The target is the bacterial 3-oxoacyl-[acyl-carrier-protein] reductase MabA.

Target sequence: MSAGPRLDGRRVLVTGAGQGIGRGIALACAQAGAEVLVNDLRAERCEEVAGEIRSAGGTAASAPFDVTDYDAVTAALAAHAPPDVLVNNAGNAGAEGFATRARFAETEPADWEAFLRVNLYGVLHCTRAVLPAMVSNKWGRVLTVVSDAGRAGDPGGAVYGAAKAGAAGLTRSLALENGRYNITANNISLGTMRTPLTEPLWAEQADSPQAKAILQNYAIRRPGVPDDVTNLVLLLASDQGSWITGQTICVNGGFSFAL

Starting nanobody, numbered sequentially along its chain: QVQLQESGGGLVQAGGSLKLSCTASGLTDNTIDLGWFRQIARKKREFVASILVESGITNYLDSVKGRFIISRDDAKNTLYLQMNSLKPEDTAVYYCAALVPLSEFNPSDSIVYWGQGTQVTVSS

This is the structural model for those sequences.
């Protein structure tokens, strides 16, 4: 067995864990010895991942809920022992369509809510729901997945960027408020990721001009893979991460730099 | 694999109508946009119409507004382009397209998938 970070005896909630990076994080945490609470909006995805964990000898439970509905969040979590670790991964990205992306000046307030509700309020809801038990127990880890597109800015993605920047700001305040309770709070900012969800597309497009154009913006000219992210998640979630708090750590192949 | 296949092209007289279809397979739940482009010989492909997958918001090339209607049937994974009041200048190869992100977190990291194209010829 590896001597790397372990999560034995820890309970981990991962939001948006039914696919993509969230699934990879859930699997890695279970493999490190955690009991994993698998959240997704779609119950069938939760049960598939939780079943996969249990079939591999791990401990997991399915927790379908909509992160944008605080009452649903609290009701779902009441059915389980309080998490020691929260990974805020659920989100939706703003995306440019074939037509010109909507400039902020051309948007309406109703267009904003979908991005704010998931990417900002979803983080507020889940964090608020788990944090009191962490304070009472004098131990906790809050990890929030954010995006380099939100960090560096992206034309046509103004409200998505505002939501992700707001979530990142919450993390810094939580670190200051809760360090005395042995709670750390950190952000993980991601570049482009090759996951089972996107693997067929990357395999098909490996030599395409479109993929090369994307990758030329990265110092390490490949997409990231789940292992590039999950090892950092395990470190930050473990006892070995006890002095890392309030940080934004980029796992982005050099797409952008934090100074 | 993402596969897009167009059908419904053909020869039509000016003022007539055609309905193009595009069947899609292998699209992911995070597909951003579906659309139609056209290419007149020896020119670059030009945007014709699109429909954003999540919101249903449609966009049209100015010269086709009011004449062309994009729609989709999710149950059949099919995109349509109803083309009315056709003009000779609408003669082109029409392509179905899908905009699919390669990243959950950087939406600008996206790729365009194309169909094989279907010929539309409008005679005067």
């Amino acid at each position: 067995m590896s001597a790397g970070p372990r999560l034995d005896g820890r309970r981990v909630l991962v939001t948006g864990a039914g696919q993509g990076i969230g699934r990879g994080i859930a699997l890695a945490c279970a493999q490190a010895g955690a009991e994993v609470l698998v959240n997704d909006l779609r119950a069938e995805r939760c049960e598939e991942v939780a079943g996969e964990i249990r079939s591999a000898g791990g401990t997991a439970a399915s927790a379908p809920f909509d992160v944008t509905d605080y009452d649903a969040v609290t009701a779902a979590l009441a059915a389980h022992a309080p998490p020691d670790v929260l990974v805020n991964n659920a989100g939706n990205a703003g995306a440019e369509g074939f037509a010109t992306r909507a400039r902020f000046a051309e948007t309406e307030p109703a267009d904003w809510e979908a991005f704010l509700r998931v990417n900002l309020y979803g983080v507020l809801h889940c964090t608020r729901a788990v944090l009191p038990a962490m304070v009472s127990n004098k131990w906790g880890r809050v990890l929030t997945v954010v995006s380099d597109a939100g960090r560096a800015g992206d034309p046509g993605g103004a409200v998505y960027g505002a939501a992700k920047a707001g979530a990142a700001g919450l993390t810094r305040s939580l670190a200051l408020e809760n360090g005395r309770y042995n709670i750390t709070a950190n952000n993980i900012s991601l570049g482009t990721m090759r996951t089972p969800l996107t693997e067929p597309l990357w395999a098909e497009q490996a030599d395409s001009p479109q993929a090369k154009a994307i990758l030329q913006n990265y110092a390490i000219r490949r997409p990231g893979v789940p292992d590039d992210v999950t090892n950092l998640v395990l470190l930050l979630a473990s006892d070995q991460g006890s002095w890392i708090t309030g940080q934004t750590i980029c796992v982005n192949g050099g797409f952008s730099f934090a100074l | 694999q993402v596969q897009l296949q167009e059908s419904g092209g053909g020869l039509v007289q000016a003022g007539g109508s055609l309905k193009l279809s595009c069947t899609a397979s292998g699209l992911t739940d995070n597909t951003i946009d579906l659309g139609w482009f056209r290419q007149i010989a020896r020119k670059k492909r030009e945007f014709v119409a699109s429909i954003l997958v999540e919101s249903g918001i449609t966009n049209y090339l100015d010269s086709v507004k009011g004449r062309f209607i994009i729609s989709r049937d999710d149950a059949k994974n099919t995109l349509y382009l109803q083309m009315n009041s056709l003009k000779p200048e609408d003669t082109a190869v029409y392509y179905c397209a899908a905009l699919v992100p390669l990243s959950e977190f950087n939406p600008s990291d996206s790729i365009v998938y194309w169909g094989q194209g279907t010929q539309v010829t409008v005679s005067s």

All structures and outcomes here are computational predictions for the binding interface, not measurements.

## Design 1: positions 35 and 97

With G to W at position 35 and A to V at position 97, the binder is predicted to bind far worse. Both original residues sit by the target's F98, which A97 packs against and G35 just grazes. The mutant has no reliable pose, but larger side chains may fill the space that ring needs. The starting nanobody remains the baseline.

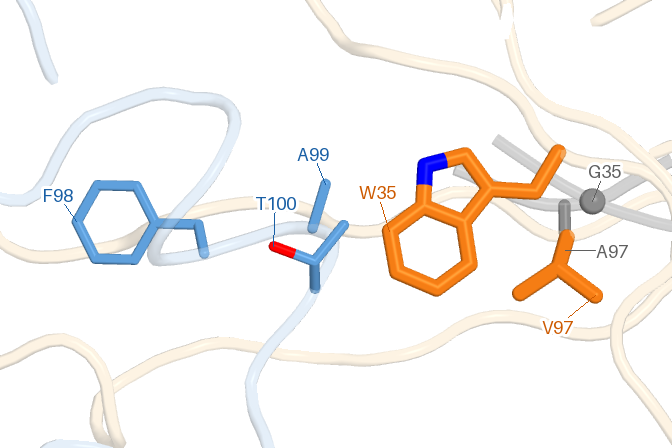
Binder mutations G to W at position 35 and A to V at position 97 near target F98, with old side chains gray, new ones orange and target residues blue. Here and below, any dashes link polar atoms that lie close in one sampled model; the discussion ignores those that don't recur across predictions.

## Design 2: positions 108 and 109

With S to F at position 108 and D to N at position 109, the modelled grip weakens. In the baseline's CDR3 loop, S108 hydrogen-bonds to target D154, and D109 to target T192 and Y218. Disturbing these bonds could explain the loss, though the mutant cannot be placed confidently and neither mutation is isolated.

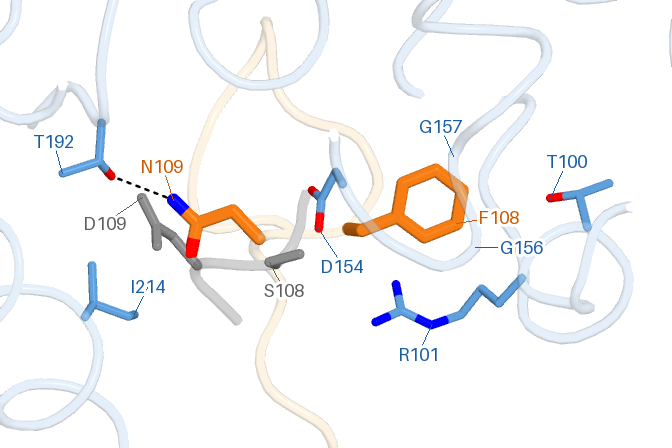
S to F at position 108 and D to N at position 109, near target D154, T192 and I214.

## Design 3: positions 34 and 106

If L to F at position 34 and N to K at position 106 are tested together, they are expected to beat the baseline. Binder N106 hydrogen-bonds to target S147 and Y218, whereas K106 forms a salt bridge with target D154 and rests against F255. Lysine seems suited to this spot, offering a positive tip for the acid and a hydrocarbon stem for the ring.

Position 34 only brushes target F98 either way. That points toward the lysine, but other contacts shift too and the credit cannot be divided. Both mutations enter the baseline.

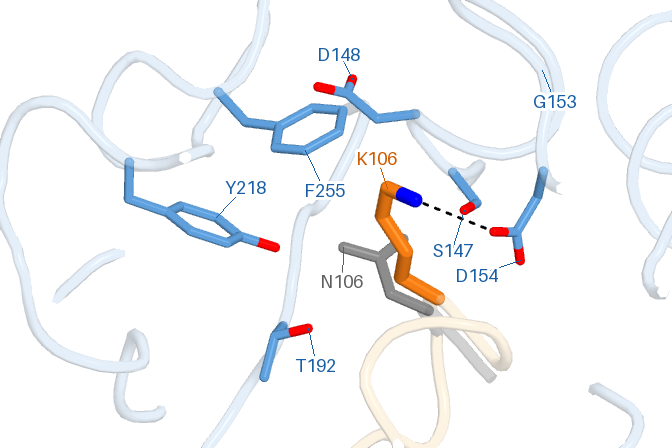
N to K at position 106, near target S147, D154, Y218 and F255.

## Design 4: position 102

L to F at position 102 is worth a look because it impairs predicted binding. The leucine lies against target L201 and W202. Phenylalanine keeps both and also reaches Q205 and I214, but target T192 loses a hydrogen bond from binder S103 and packing from D109. The larger ring may nudge its neighbors out of place.

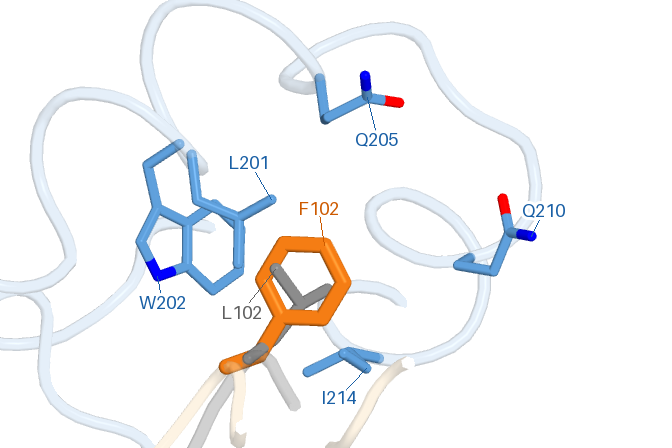
L to F at position 102, near target L201, W202, Q205 and I214.

## Design 5: position 52

With L to K at position 52 in place, the binder is predicted to bind worse. This CDR2 residue trades packing against target E96 for a salt bridge with target D111. Meanwhile, binder P107 and D109 lose hydrogen bonds to target R101 and Y218, respectively. The new charge pair apparently fails to repay those losses.

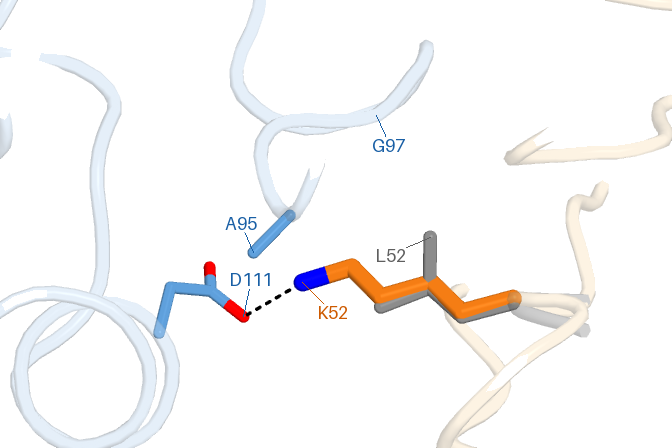
L to K at position 52 near target A95, G97 and D111, with the old binder laid onto the new pose.

## Design 6: position 106

With K to Y at position 106, the computed grip is weaker. Tyrosine contacts target D148, A149, D154 and F255 and hydrogen-bonds to the backbone of G153, but gives up the salt bridge to D154. Charge seems to matter more here than broad contact.

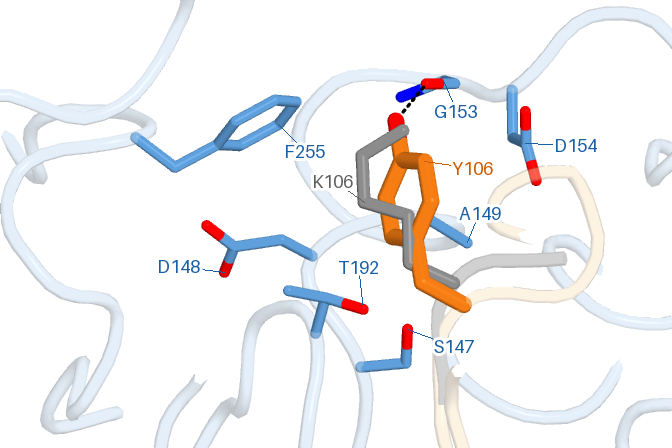
K to Y at position 106, near target A149, G153, D154 and F255.

## Design 7: position 106

K to S at position 106 is expected to come out behind the baseline. The short serine hydrogen-bonds to the backbone of target T192 and leaves D154 and F255. As with tyrosine, binder D109 also loses its bond to target Y218. Both neutral replacements fall short, supporting a role for the salt bridge, and K106 stays.

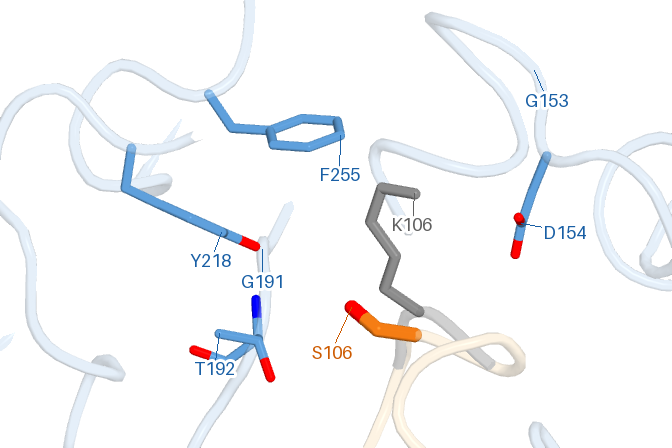
K to S at position 106, near target D154, T192 and F255.

## Design 8: positions 34 and 111

Pairing F to Y at position 34 with I to V at position 111 impairs predicted binding. Position 34 still only skims target F98. Binder I111 leans on target Q205 and Q210, while the shorter valine keeps only Q210. Lost reach is a plausible cause, though the tyrosine could contribute.

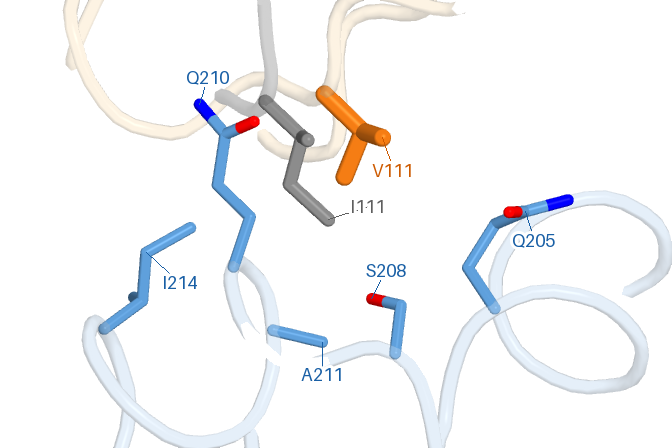
I to V at position 111, near target Q205 and Q210.

## Design 9: positions 34 and 104

With F to Y at position 34 and E to H at position 104, predicted binding is far worse. Binder E104 hydrogen-bonds to target T195 in the baseline, and the mutant has no trustworthy pose to compare. Design 8 carries the same tyrosine with less damage, which casts suspicion on the histidine.

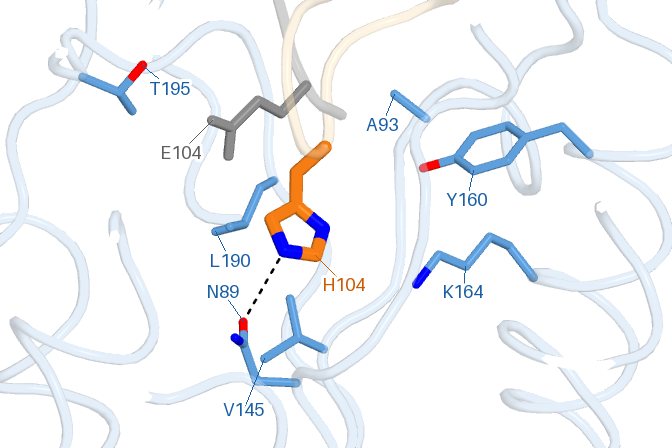
E to H at position 104, near target N89, Y160, K164 and T195.

## Design 10: positions 102 and 110

With L to N at position 102 and S to R at position 110, the modelled grip is far weaker. No dependable pose emerges. Asparagine puts a polar group where leucine meets the target's hydrophobic L201 and W202. Arginine adds positive charge where serine grazes target R101 and I214, risking repulsion from R101. Either could be responsible.

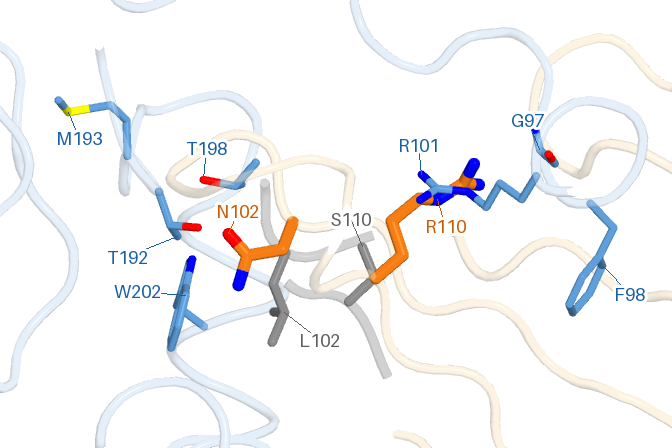
L to N at position 102 and S to R at position 110 near target R101 and W202, with the variant laid onto the earlier pose.

## Design 11: position 59

If N to H at position 59 is tested, it is expected to finish about level with the baseline. Both side chains rest against target A99, suggesting some tolerance here, although target T192 loses contacts with binder S103 and D109. The baseline keeps N59.

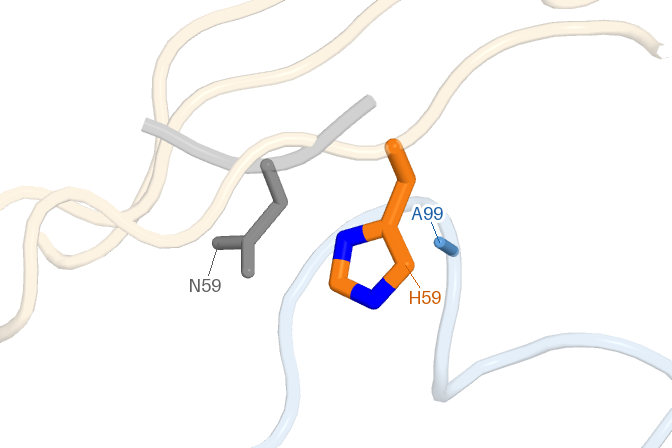
N to H at position 59, beside target A99.

## Design 12: position 113

Y to L at position 113 deserves a look because it sharply impairs predicted binding. Tyrosine both packs against and hydrogen-bonds to target Q205. Leucine, shorter and without a hydroxyl, hardly reaches it. Binder L102 also loses its packing with target L201, so the tyrosine may help seat the wider loop.

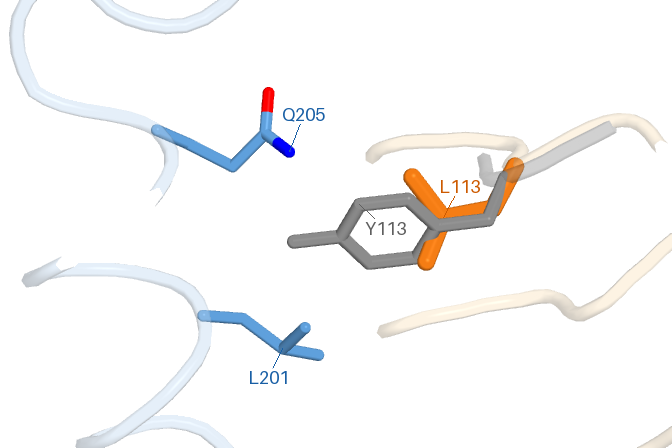
Y to L at position 113 near target L201 and Q205, with the old binder laid onto the new pose.

## Design 13: position 35

With G to I at position 35 in place, the binder is predicted to bind far worse. As in design 1, it cannot be placed reliably, but here position 35 changes alone. Glycine's lack of a side chain probably leaves room for target F98.

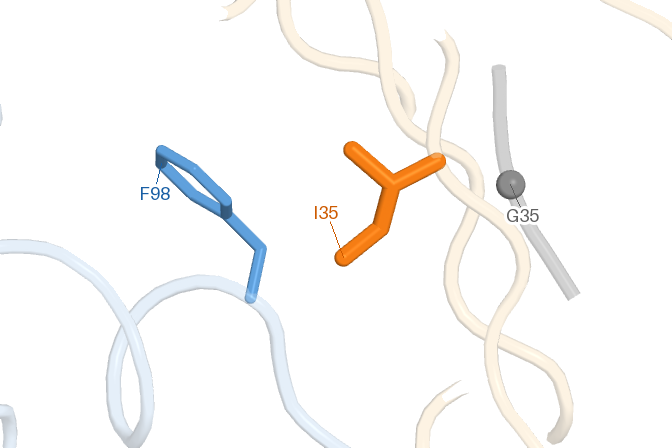
G to I at position 35, beside target F98.

## Design 14: position 110

With S to Y at position 110, the computed grip improves. Serine scarcely reaches target R101, while tyrosine packs against it, and aromatic rings often pair well with arginine's flat, charged end. Binder S103 and E104 also gain hydrogen bonds to the target backbone at M193 and I21, though D109 loses its bond to target Y218. Y110 joins the baseline.

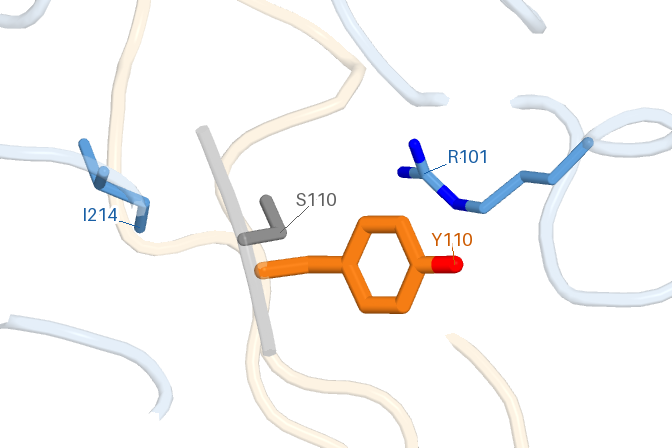
S to Y at position 110, near target R101 and I214.

## Design 15: position 55

S to T at position 55 is expected to come out ahead of the baseline. Neither residue makes a lasting target contact, and binder F47 loses its packing against target F98, so the contacts do not explain the gain. T55 is carried forward.

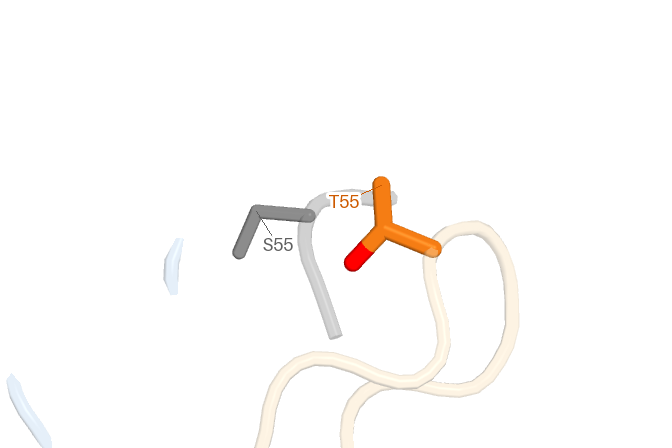
S to T at position 55, with no target residue close enough to draw.

## Design 16: position 32

I to E at position 32 merits a look because it weakens predicted binding. Isoleucine only brushes the target. Glutamate packs against target A95 and G97, hydrogen-bonds to the G97 backbone and forms a salt bridge with R101, while binder L99 loses its contact with G97. Stripping water from the carboxylate may cost more than these bonds return.

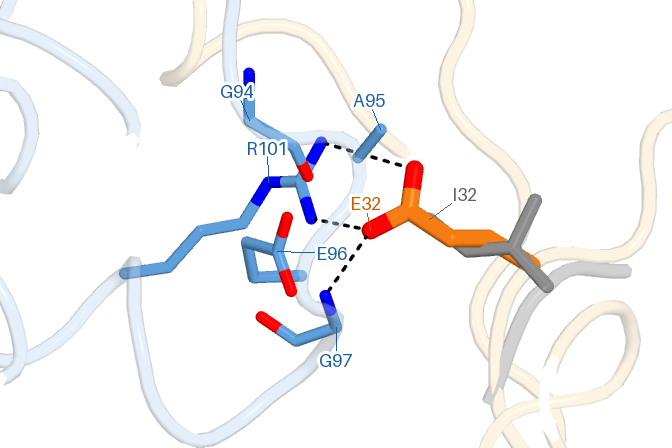
I to E at position 32, near target A95, G97 and R101.

## Design 17: positions 99 and 104

With L to M at position 99 and E to G at position 104, predicted binding is far worse. In the baseline, L99 lies against target G97, F98 and R101, while E104 meets target G20 and hydrogen-bonds to the I21 backbone. The mutant has no convincing pose. Glycine removes the acidic side chain and may loosen the loop, but methionine could share the blame.

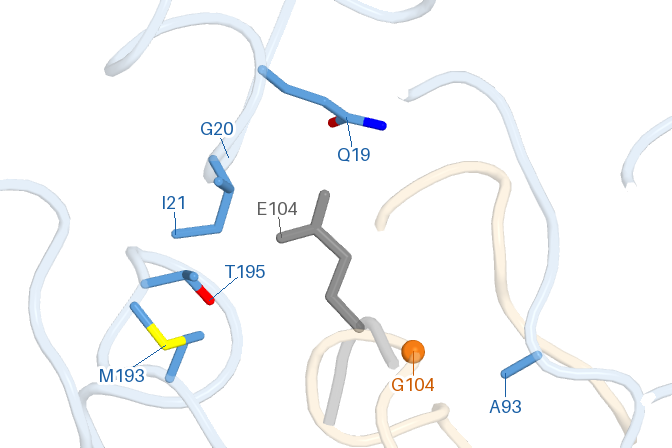
E to G at position 104, near target G20, I21 and T195.

## What MabA wants from a binder

Design 15 is the best overall, combining L to F at position 34, S to T at position 55, N to K at position 106 and S to Y at position 110. It is predicted to bind far better than the starting nanobody, with moderate confidence in its modelled interface.

Final sequence: QVQLQESGGGLVQAGGSLKLSCTASGLTDNTIDFGWFRQIARKKREFVASILVETGITNYLDSVKGRFIISRDDAKNTLYLQMNSLKPEDTAVYYCAALVPLSEFKPSDYIVYWGQGTQVTVSS

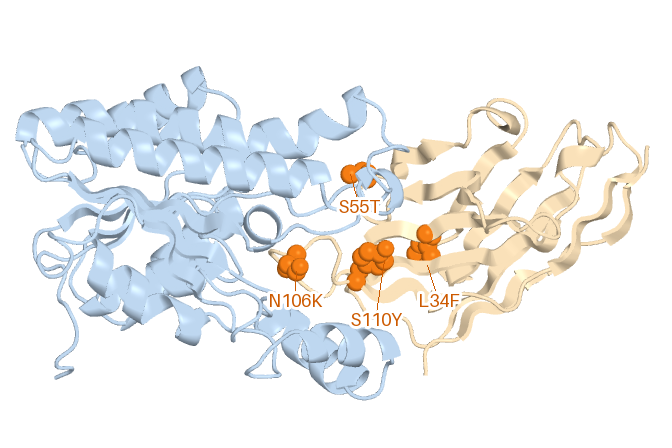
The final complex, with the target pale blue, the binder pale orange and side chains that differ from the start as orange spheres.

The predictions favor an interface carried mainly by CDR3. They prefer a positive side chain at 106 for target D154, an aromatic ring at 110 for target R101, leucine at 102 for target L201 and W202, and tyrosine at 113 for target Q205. Paired mutations suggest, less firmly, keeping the binder's polar E104, S108 and D109 and hydrophobic L99 and I111. Binder F105, never varied, sits among target I21, V145, L190 and M193. Threonine is favored at 55 for reasons the contacts do not reveal.

The predictions also favor leaving space for target F98, which nestles among binder D33, F37, S50, A97, L99 and V112, with glycine at 35 close by. They argue against adding bulk at 35 or 102, removing the charge at 106, or gaining salt bridges at 32 or 52 at the expense of existing contacts.